Student: The target is bacterial 6-carboxy-5,6,7,8-tetrahydropterin synthase: MWIISKEFRFDAAHKLPHHDGKCQRLHGHSFVGKVSIKSDSLKSEGSQVGMVLDYGIIKKYLEPMRDRYLDHHYLNESTGLENPTSEELARWIFNYLKQDGLEGLYSVEIQETCTSSCIYFGEDEA

The starting binder is a nanobody: QVQLVETGGGLVQAGGSLRLSCAASGRTDRIHAIAWFRQAPGTEREFVALIYLLGKANYADSVKGRFVISRDNDKNMAYLQMNSLKSEDTAIYYCGAQVRFRNYIGTEPSDYDYWGQGTQVTVSS

Modelled complex:
Amino acid sequence: MWIISKEFRFDAAHKLPHHDGKCQRLHGHSFVGKVSIKSDSLKSEGSQVGMVLDYGIIKKYLEPMRDRYLDHHYLNESTGLENPTSEELARWIFNYLKQDGLEGLYSVEIQETCTSSCIYFGEDEA
Amino acid sequence: QVQLVETGGGLVQAGGSLRLSCAASGRTDRIHAIAWFRQAPGTEREFVALIYLLGKANYADSVKGRFVISRDNDKNMAYLQMNSLKSEDTAIYYCGAQVRFRNYIGTEPSDYDYWGQGTQVTVSS
């Protein structure tokens, strides 16, 4: 079994309207995201032989999403999330990439601060 | 704001084929998904197919295997190749653009933020 990962960064603003502190007001962060792909096998032929998935392919999924919705955006508006916590962002990003067709998507991790992070592994559908 | 224009409709015999085109202009950099819907007289607008930015597609069961949606992001175009057409495929076909991400597959008209004017497809027996 292999897990490969790709980091990406974005600077964004958000409000947490239900927070009982300063985060209720508009504020910004430098976020670090990490997307992980899991596979039990490597590609056996073609240009990706010996790989789980080409990192350039992962980048093709990440960059449009990052540029259109995350980097230099007000997340409450750009994502439509009422309360864009790290947990809600990780889930939003995971679901976006899954819907866009990124195969093998295992987890999305969001670091809002240097010392803390949230990892979302997806959820079973009812 | 996004503008959408459909072309390619017309009259075709049952068993025949048509290719519809949807040309997008304006803020096309914000389009997440493009979909085709259709409306026959006396019915509601019905989901046909959608395609996401990088090519993943979903189809209504009634058209699966007969219709193929595709997308050319460099030209801001989406296409619906309709094969093995049946009389029940007769409708006005609309393209819709989804800008706001929805955390579900958007098969309802309310899931789409912009619409074209529609193009008539008529399948004769």

Where do they meet?

Tutor: The site is mostly helical, including the target's Lys60 to Tyr69 and Trp92 to Asp100, and all three binder CDR loops reach it. Structures and binding changes alike are computed, not measured. Numbering runs sequentially along each chain, without an antibody scheme.

Student: What happens with tyrosine in place of the binder's His32 and histidine in place of Leu54?

Tutor: This variant is a better predicted binder and becomes the baseline. In CDR1, His32 hydrogen-bonds to target Tyr96 and Gln99; Tyr32 lies against both and Asp100, bonding to the backbone of Tyr96 and Asp100. In CDR2, His54 keeps leucine's contact with target Tyr61 and adds hydrogen bonds to Asp100 and the Lys60 backbone. Either substitution could supply the gain.

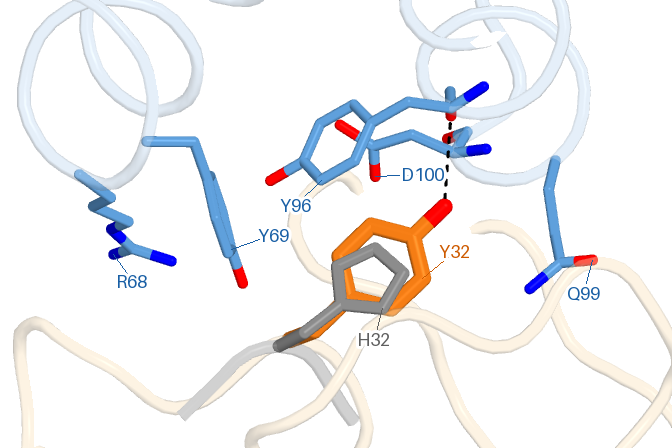
Tyrosine (orange) in place of binder His32 (gray), with target residues in blue, including Tyr96, Gln99 and Asp100. The close-ups each come from a single predicted structure, whose polar contacts are dashed; the text follows the consensus of the predictions, so the two can differ.

Student: And tryptophan in place of the binder's Phe101?

Tutor: It is predicted to bind far worse. Phe101, in CDR3, nestles among target Trp92, Asn95, Tyr96 and Gln99. The larger ring may fit awkwardly, but there is no reliable pose to confirm that.

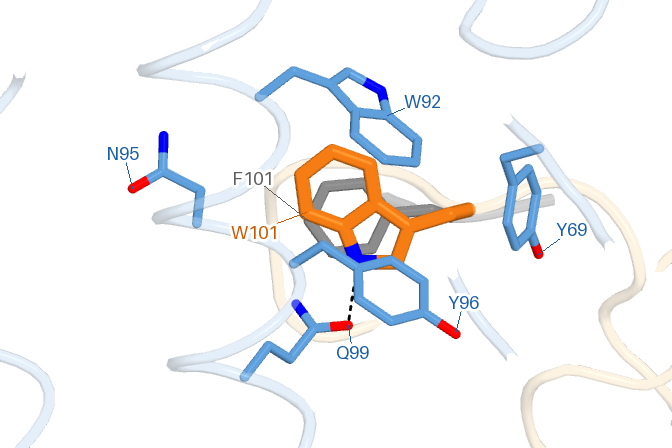
Tryptophan in place of binder Phe101, near target Trp92, Asn95 and Tyr96.

Student: What about phenylalanine in place of the binder's Tyr32?

Tutor: Predicted binding is about the same, and Tyr32 stays. Phenylalanine loses the hydrogen bonds but still rests on target Tyr96, Gln99 and Asp100, suggesting that the ring matters more than its hydroxyl.

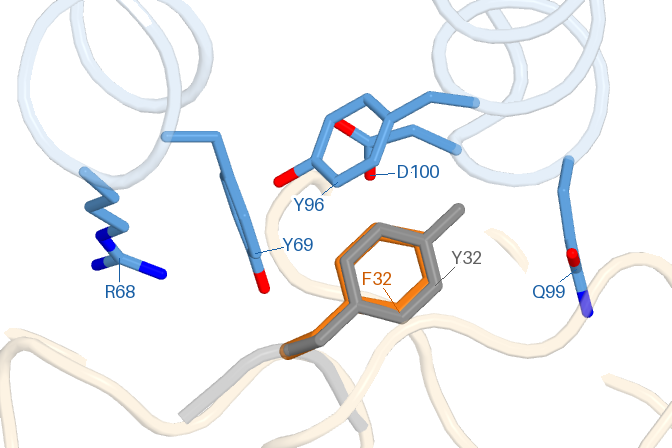
Phenylalanine in place of binder Tyr32, beside target Tyr96, Gln99 and Asp100.

Student: And lysine in place of that Tyr32?

Tutor: That is predicted to weaken binding greatly, leaving the binder's placement uncertain. A flexible, charged chain probably cannot reproduce the ring's broad contact.

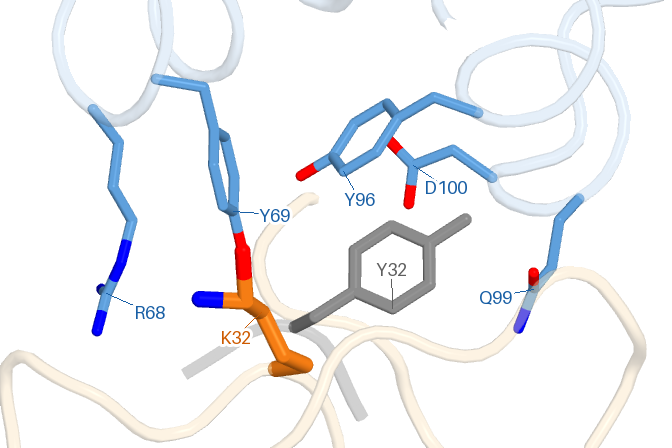
Lysine in place of binder Tyr32, beside target Tyr96, Gln99 and Asp100.

Student: How does the binder fare with serine in place of Arg30 and tryptophan in place of Phe101?

Tutor: It is a poorer predicted binder than the baseline. In CDR1, Arg30 only grazes target Arg68 and Tyr69, whereas Ser30's backbone bonds to Arg68. Trp101 keeps phenylalanine's neighbours and adds a backbone bond to target Tyr69. However, binder Tyr32 and Val99 lose their bonds to target Tyr96 and Tyr69, respectively, and binder Tyr52 leaves target Asp100. Serine seems to soften tryptophan's cost without cancelling it.

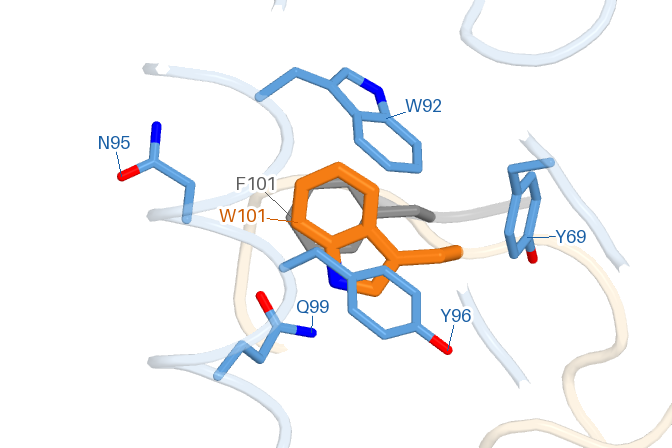
Tryptophan in place of binder Phe101, with target Tyr69, Trp92 and Tyr96.

Student: What of histidine in place of the binder's Arg30 and glutamate in place of Leu53?

Tutor: Predicted binding is much worse, with no dependable pose. Arg30 has little contact to lose, but Leu53, in CDR2, touches target Pro64 and Arg68 while its backbone bonds to Asp100. That aspartate might repel glutamate, though histidine could share the blame.

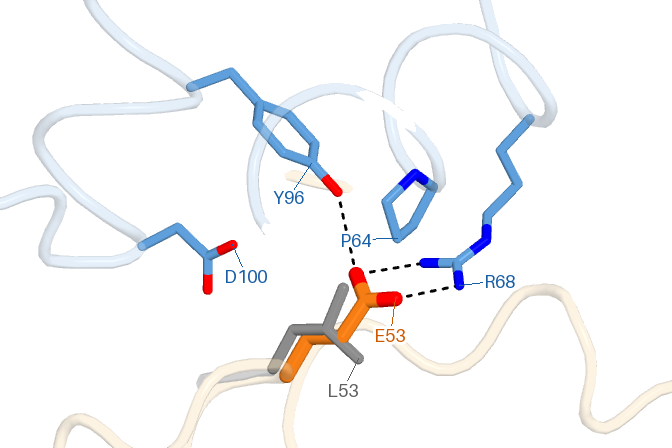
Glutamate in place of binder Leu53, near target Pro64, Arg68 and Asp100.

Student: And phenylalanine in place of the binder's Leu53, with serine in place of Phe101?

Tutor: This is a far poorer predicted binder, and its contacts are uncertain. Serine removes the ring lying against target Trp92 and Tyr96, while phenylalanine may crowd CDR2. The two effects cannot be separated.

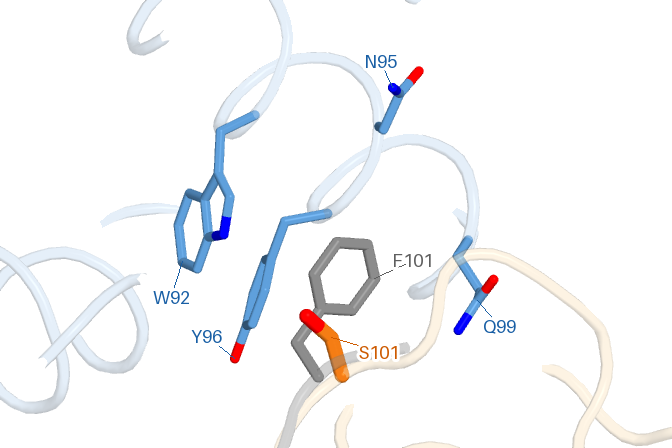
Serine in place of binder Phe101, overlaid on the earlier design's pose near target Trp92 and Tyr96.

Student: What about proline in place of the binder's Leu53 and valine in place of Tyr104?

Tutor: The pair is predicted to strengthen binding greatly, and both enter the baseline. Pro53 gives up leucine's contacts and sits against target Asp100. In CDR3, Val104 keeps the backbone bond to target Gln99, which requires no ring. Binder Arg30 now hydrogen-bonds with target Arg68 and Tyr69 and leans on the latter, although binder Lys56 loses touch with target Gly101, and binder Arg102 its bond to Gln99. Proline may stiffen CDR2 in a useful shape, but neither substitution is tested alone.

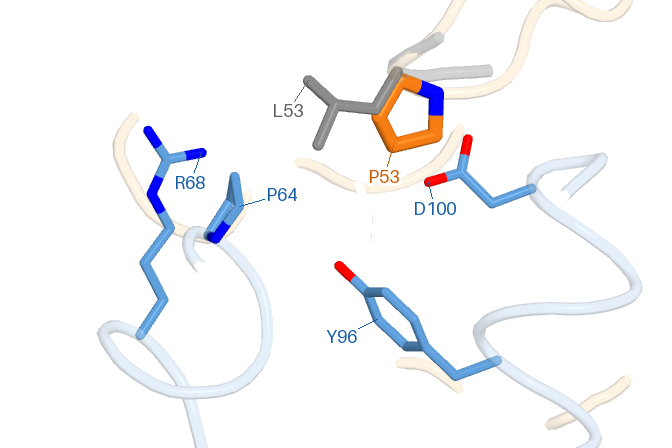
Proline in place of binder Leu53, near target Pro64, Arg68 and Asp100.

Student: And threonine in place of the binder's Val99?

Tutor: It is predicted to bind better and joins the baseline. Val99, in CDR3, just brushes target Tyr69, and the similarly sized but polar threonine makes no lasting contact. The benefit therefore looks indirect: binder Arg100 now rests on Tyr69 and Phe101's backbone bonds to it, though binder Asn103 loses a hydrogen bond to target Gln99.

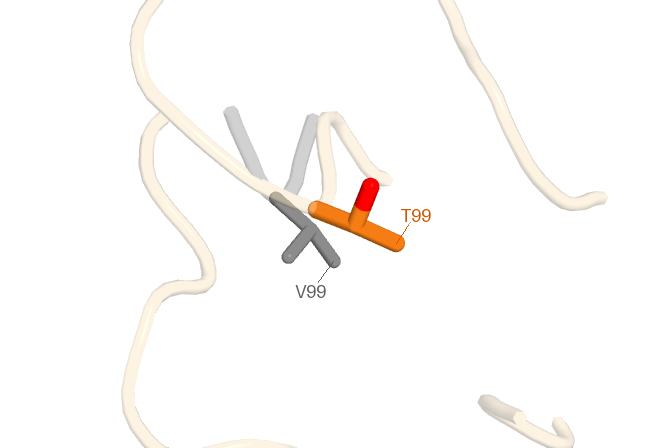
Threonine in place of binder Val99, with no target residue close enough to draw.

Student: What follows from phenylalanine in place of the binder's Arg30 and asparagine in place of Tyr32?

Tutor: Predicted binding weakens sharply, and no clear pose emerges. In this baseline, Arg30 also contacts target Ser78, hydrogen-bonds to His73 and forms a salt bridge with Glu77. Phenylalanine cannot supply those polar interactions, and asparagine lacks Tyr32's ring, so both may hurt.

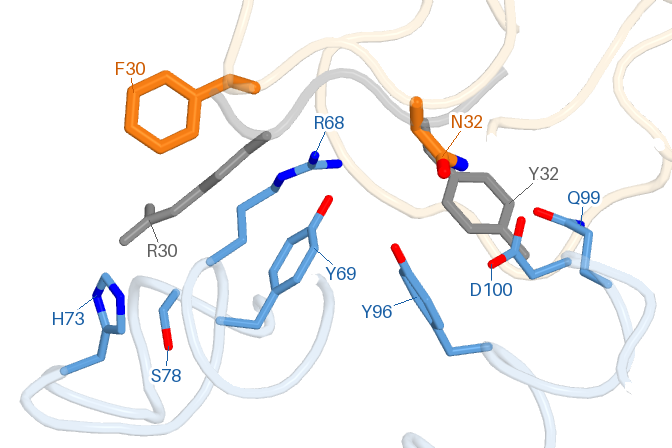
Phenylalanine in place of binder Arg30 and asparagine in place of Tyr32, near target Tyr69, His73 and Tyr96.

Student: And proline in place of the binder's Tyr32?

Tutor: The variant is predicted to bind much worse and cannot be placed reliably. Proline removes the aromatic surface facing target Tyr96, Gln99 and Asp100, and may also distort CDR1.

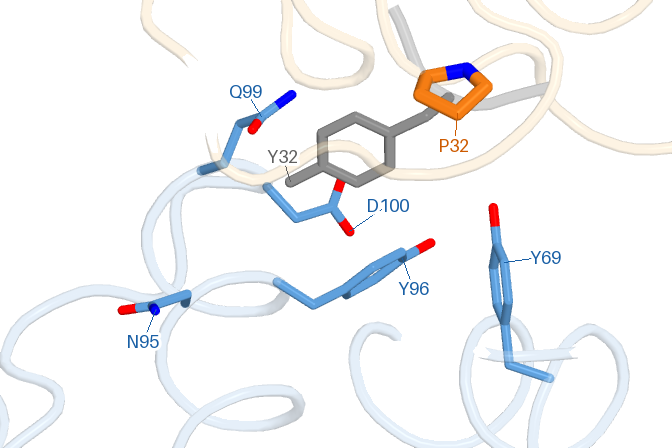
Proline in place of binder Tyr32, beside target Tyr96, Gln99 and Asp100.

Student: How about leucine in place of the binder's Tyr52 and arginine in place of Pro53?

Tutor: That makes a much poorer predicted binder, with an unresolved interface. Both original CDR2 residues lie against target Asp100, and Tyr52 also meets Gln99. Arginine could in principle pair with aspartate, but the shapes of the two lost rings may matter more.

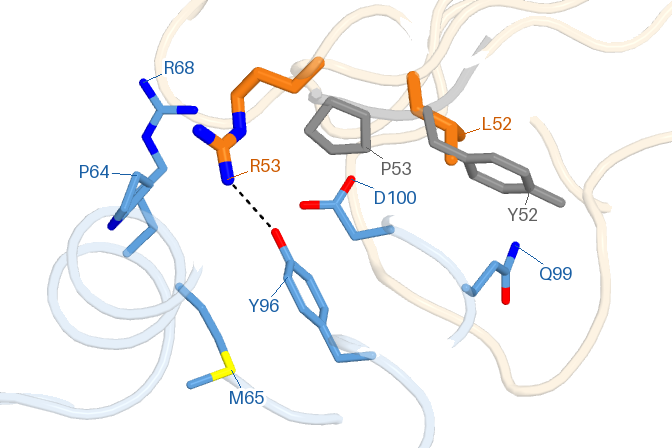
Leucine in place of binder Tyr52 and arginine in place of Pro53, near target Arg68, Gln99 and Asp100.

Student: And tryptophan in place of the binder's His54, with asparagine in place of Lys56?

Tutor: They are predicted to weaken binding severely. His54 fits against target Lys60, Tyr61 and Asp100, while binder Lys56, also in CDR2, bonds to the target's Gln99 backbone. Tryptophan may be too bulky and asparagine too short, but no trustworthy pose settles it.

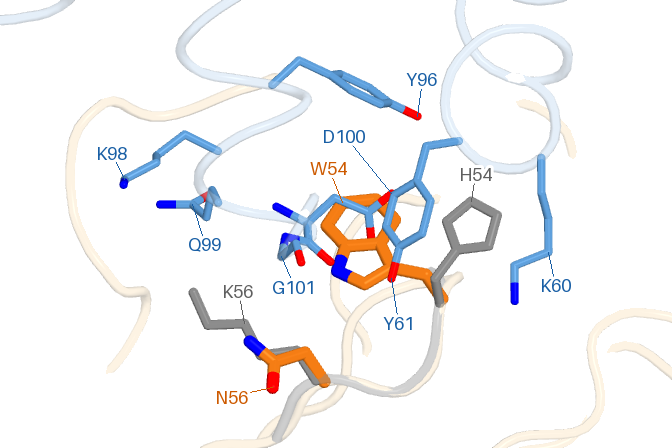
Tryptophan in place of binder His54 and asparagine in place of Lys56, overlaid on the earlier design's pose near target Lys60, Tyr61 and Asp100.

Student: What does phenylalanine in place of the binder's Tyr52 do?

Tutor: It is predicted to bind worse. The ring still meets target Gln99 and Asp100, so local contacts do not explain the drop. Farther away, binder Arg100 and Phe101 lose their contacts with target Tyr69, hinting that the hydroxyl helps position the loops.

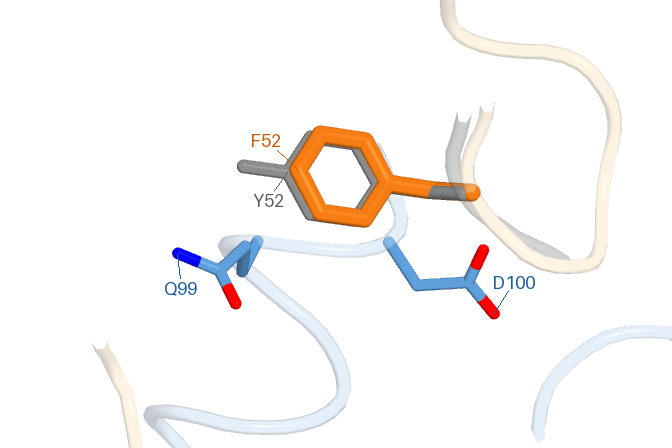
Phenylalanine in place of binder Tyr52, beside target Gln99 and Asp100.

Student: And asparagine in place of the binder's Tyr52, with tyrosine in place of Lys56?

Tutor: This variant is a far poorer predicted binder, its pose undetermined. It may lose both Tyr52's packing on target Gln99 and Asp100 and Lys56's bond to the Gln99 backbone.

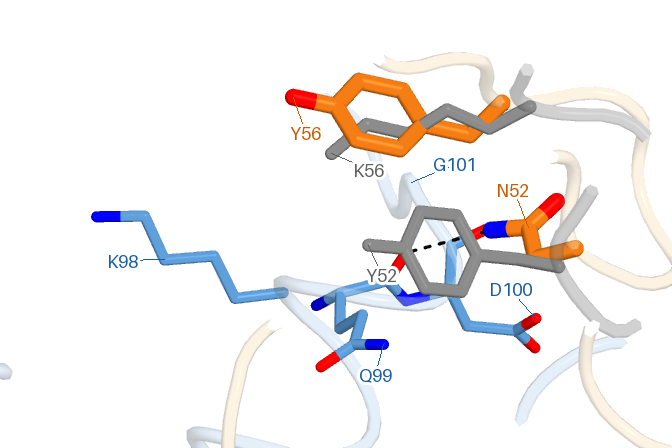
Asparagine in place of binder Tyr52 and tyrosine in place of Lys56, near target Lys98, Gln99 and Asp100.

Student: What about aspartate in place of the binder's Tyr52 and isoleucine in place of Pro53?

Tutor: Predicted binding falls steeply, with no credible arrangement. Aspartate would bring negative charge near target Asp100, and isoleucine would release proline's backbone constraint; either could contribute.

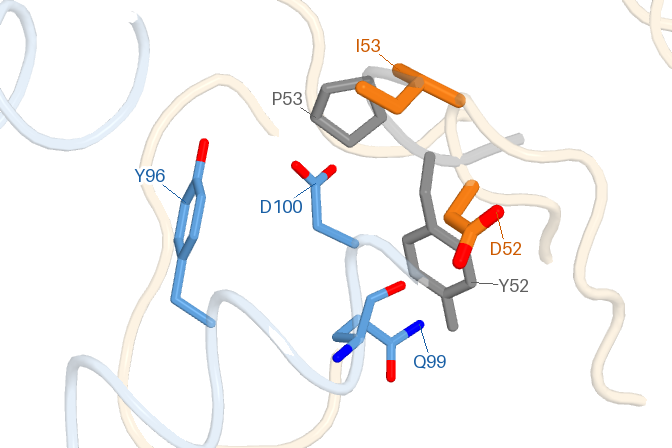
Aspartate in place of binder Tyr52 and isoleucine in place of Pro53, near target Tyr96, Gln99 and Asp100.

Student: And aspartate in place of the binder's Tyr52, with isoleucine in place of Val104?

Tutor: It too is predicted to bind far worse, without a settled pose. Val104 bonds to target Gln99 through its backbone, which isoleucine could also do. Suspicion therefore falls on trading Tyr52's ring for an acid, though that substitution is never isolated.

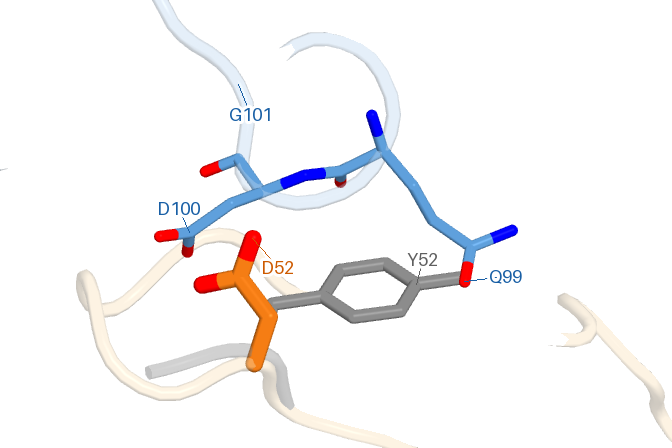
Aspartate in place of binder Tyr52, overlaid on the earlier design's pose near target Gln99, Asp100 and Gly101.

Student: Which design is best overall?

Tutor: The baseline carrying Tyr32, Pro53, His54, Thr99 and Val104 is a far better predicted binder than the start, with a confidently modelled interface: QVQLVETGGGLVQAGGSLRLSCAASGRTDRIYAIAWFRQAPGTEREFVALIYPHGKANYADSVKGRFVISRDNDKNMAYLQMNSLKSEDTAIYYCGAQTRFRNVIGTEPSDYDYWGQGTQVTVSS

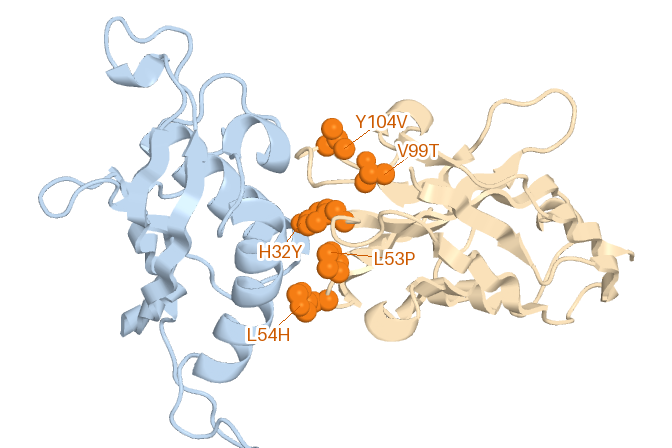
The whole final complex, with the target pale blue, the binder pale orange and side chains that differ from the start as orange spheres.

Student: So what does this target want from a binder?

Tutor: The predictions favor rings gathered around target Tyr96, Gln99 and Asp100. On the binder, that means tyrosine or phenylalanine at 32, tyrosine at 52, and phenylalanine at 101, which also reaches target Trp92 and Asn95. They favor compact Pro53 and hydrogen-bonding His54 beside target Asp100, though each arrives with a second substitution.

Around target Tyr69, the preferred design uses binder Arg30, whose long, positive side chain also reaches target His73 and Glu77. Binder Thr99 appears to help its neighbours engage Tyr69, while Val104 contributes through its backbone.

The predictions discourage lysine or proline at binder position 32, enlarging Phe101 to tryptophan, and removing even the hydroxyl from Tyr52. Charged residues at 52 or 53 and a bulky ring at 54 also look unfavorable, though that evidence comes only from paired substitutions.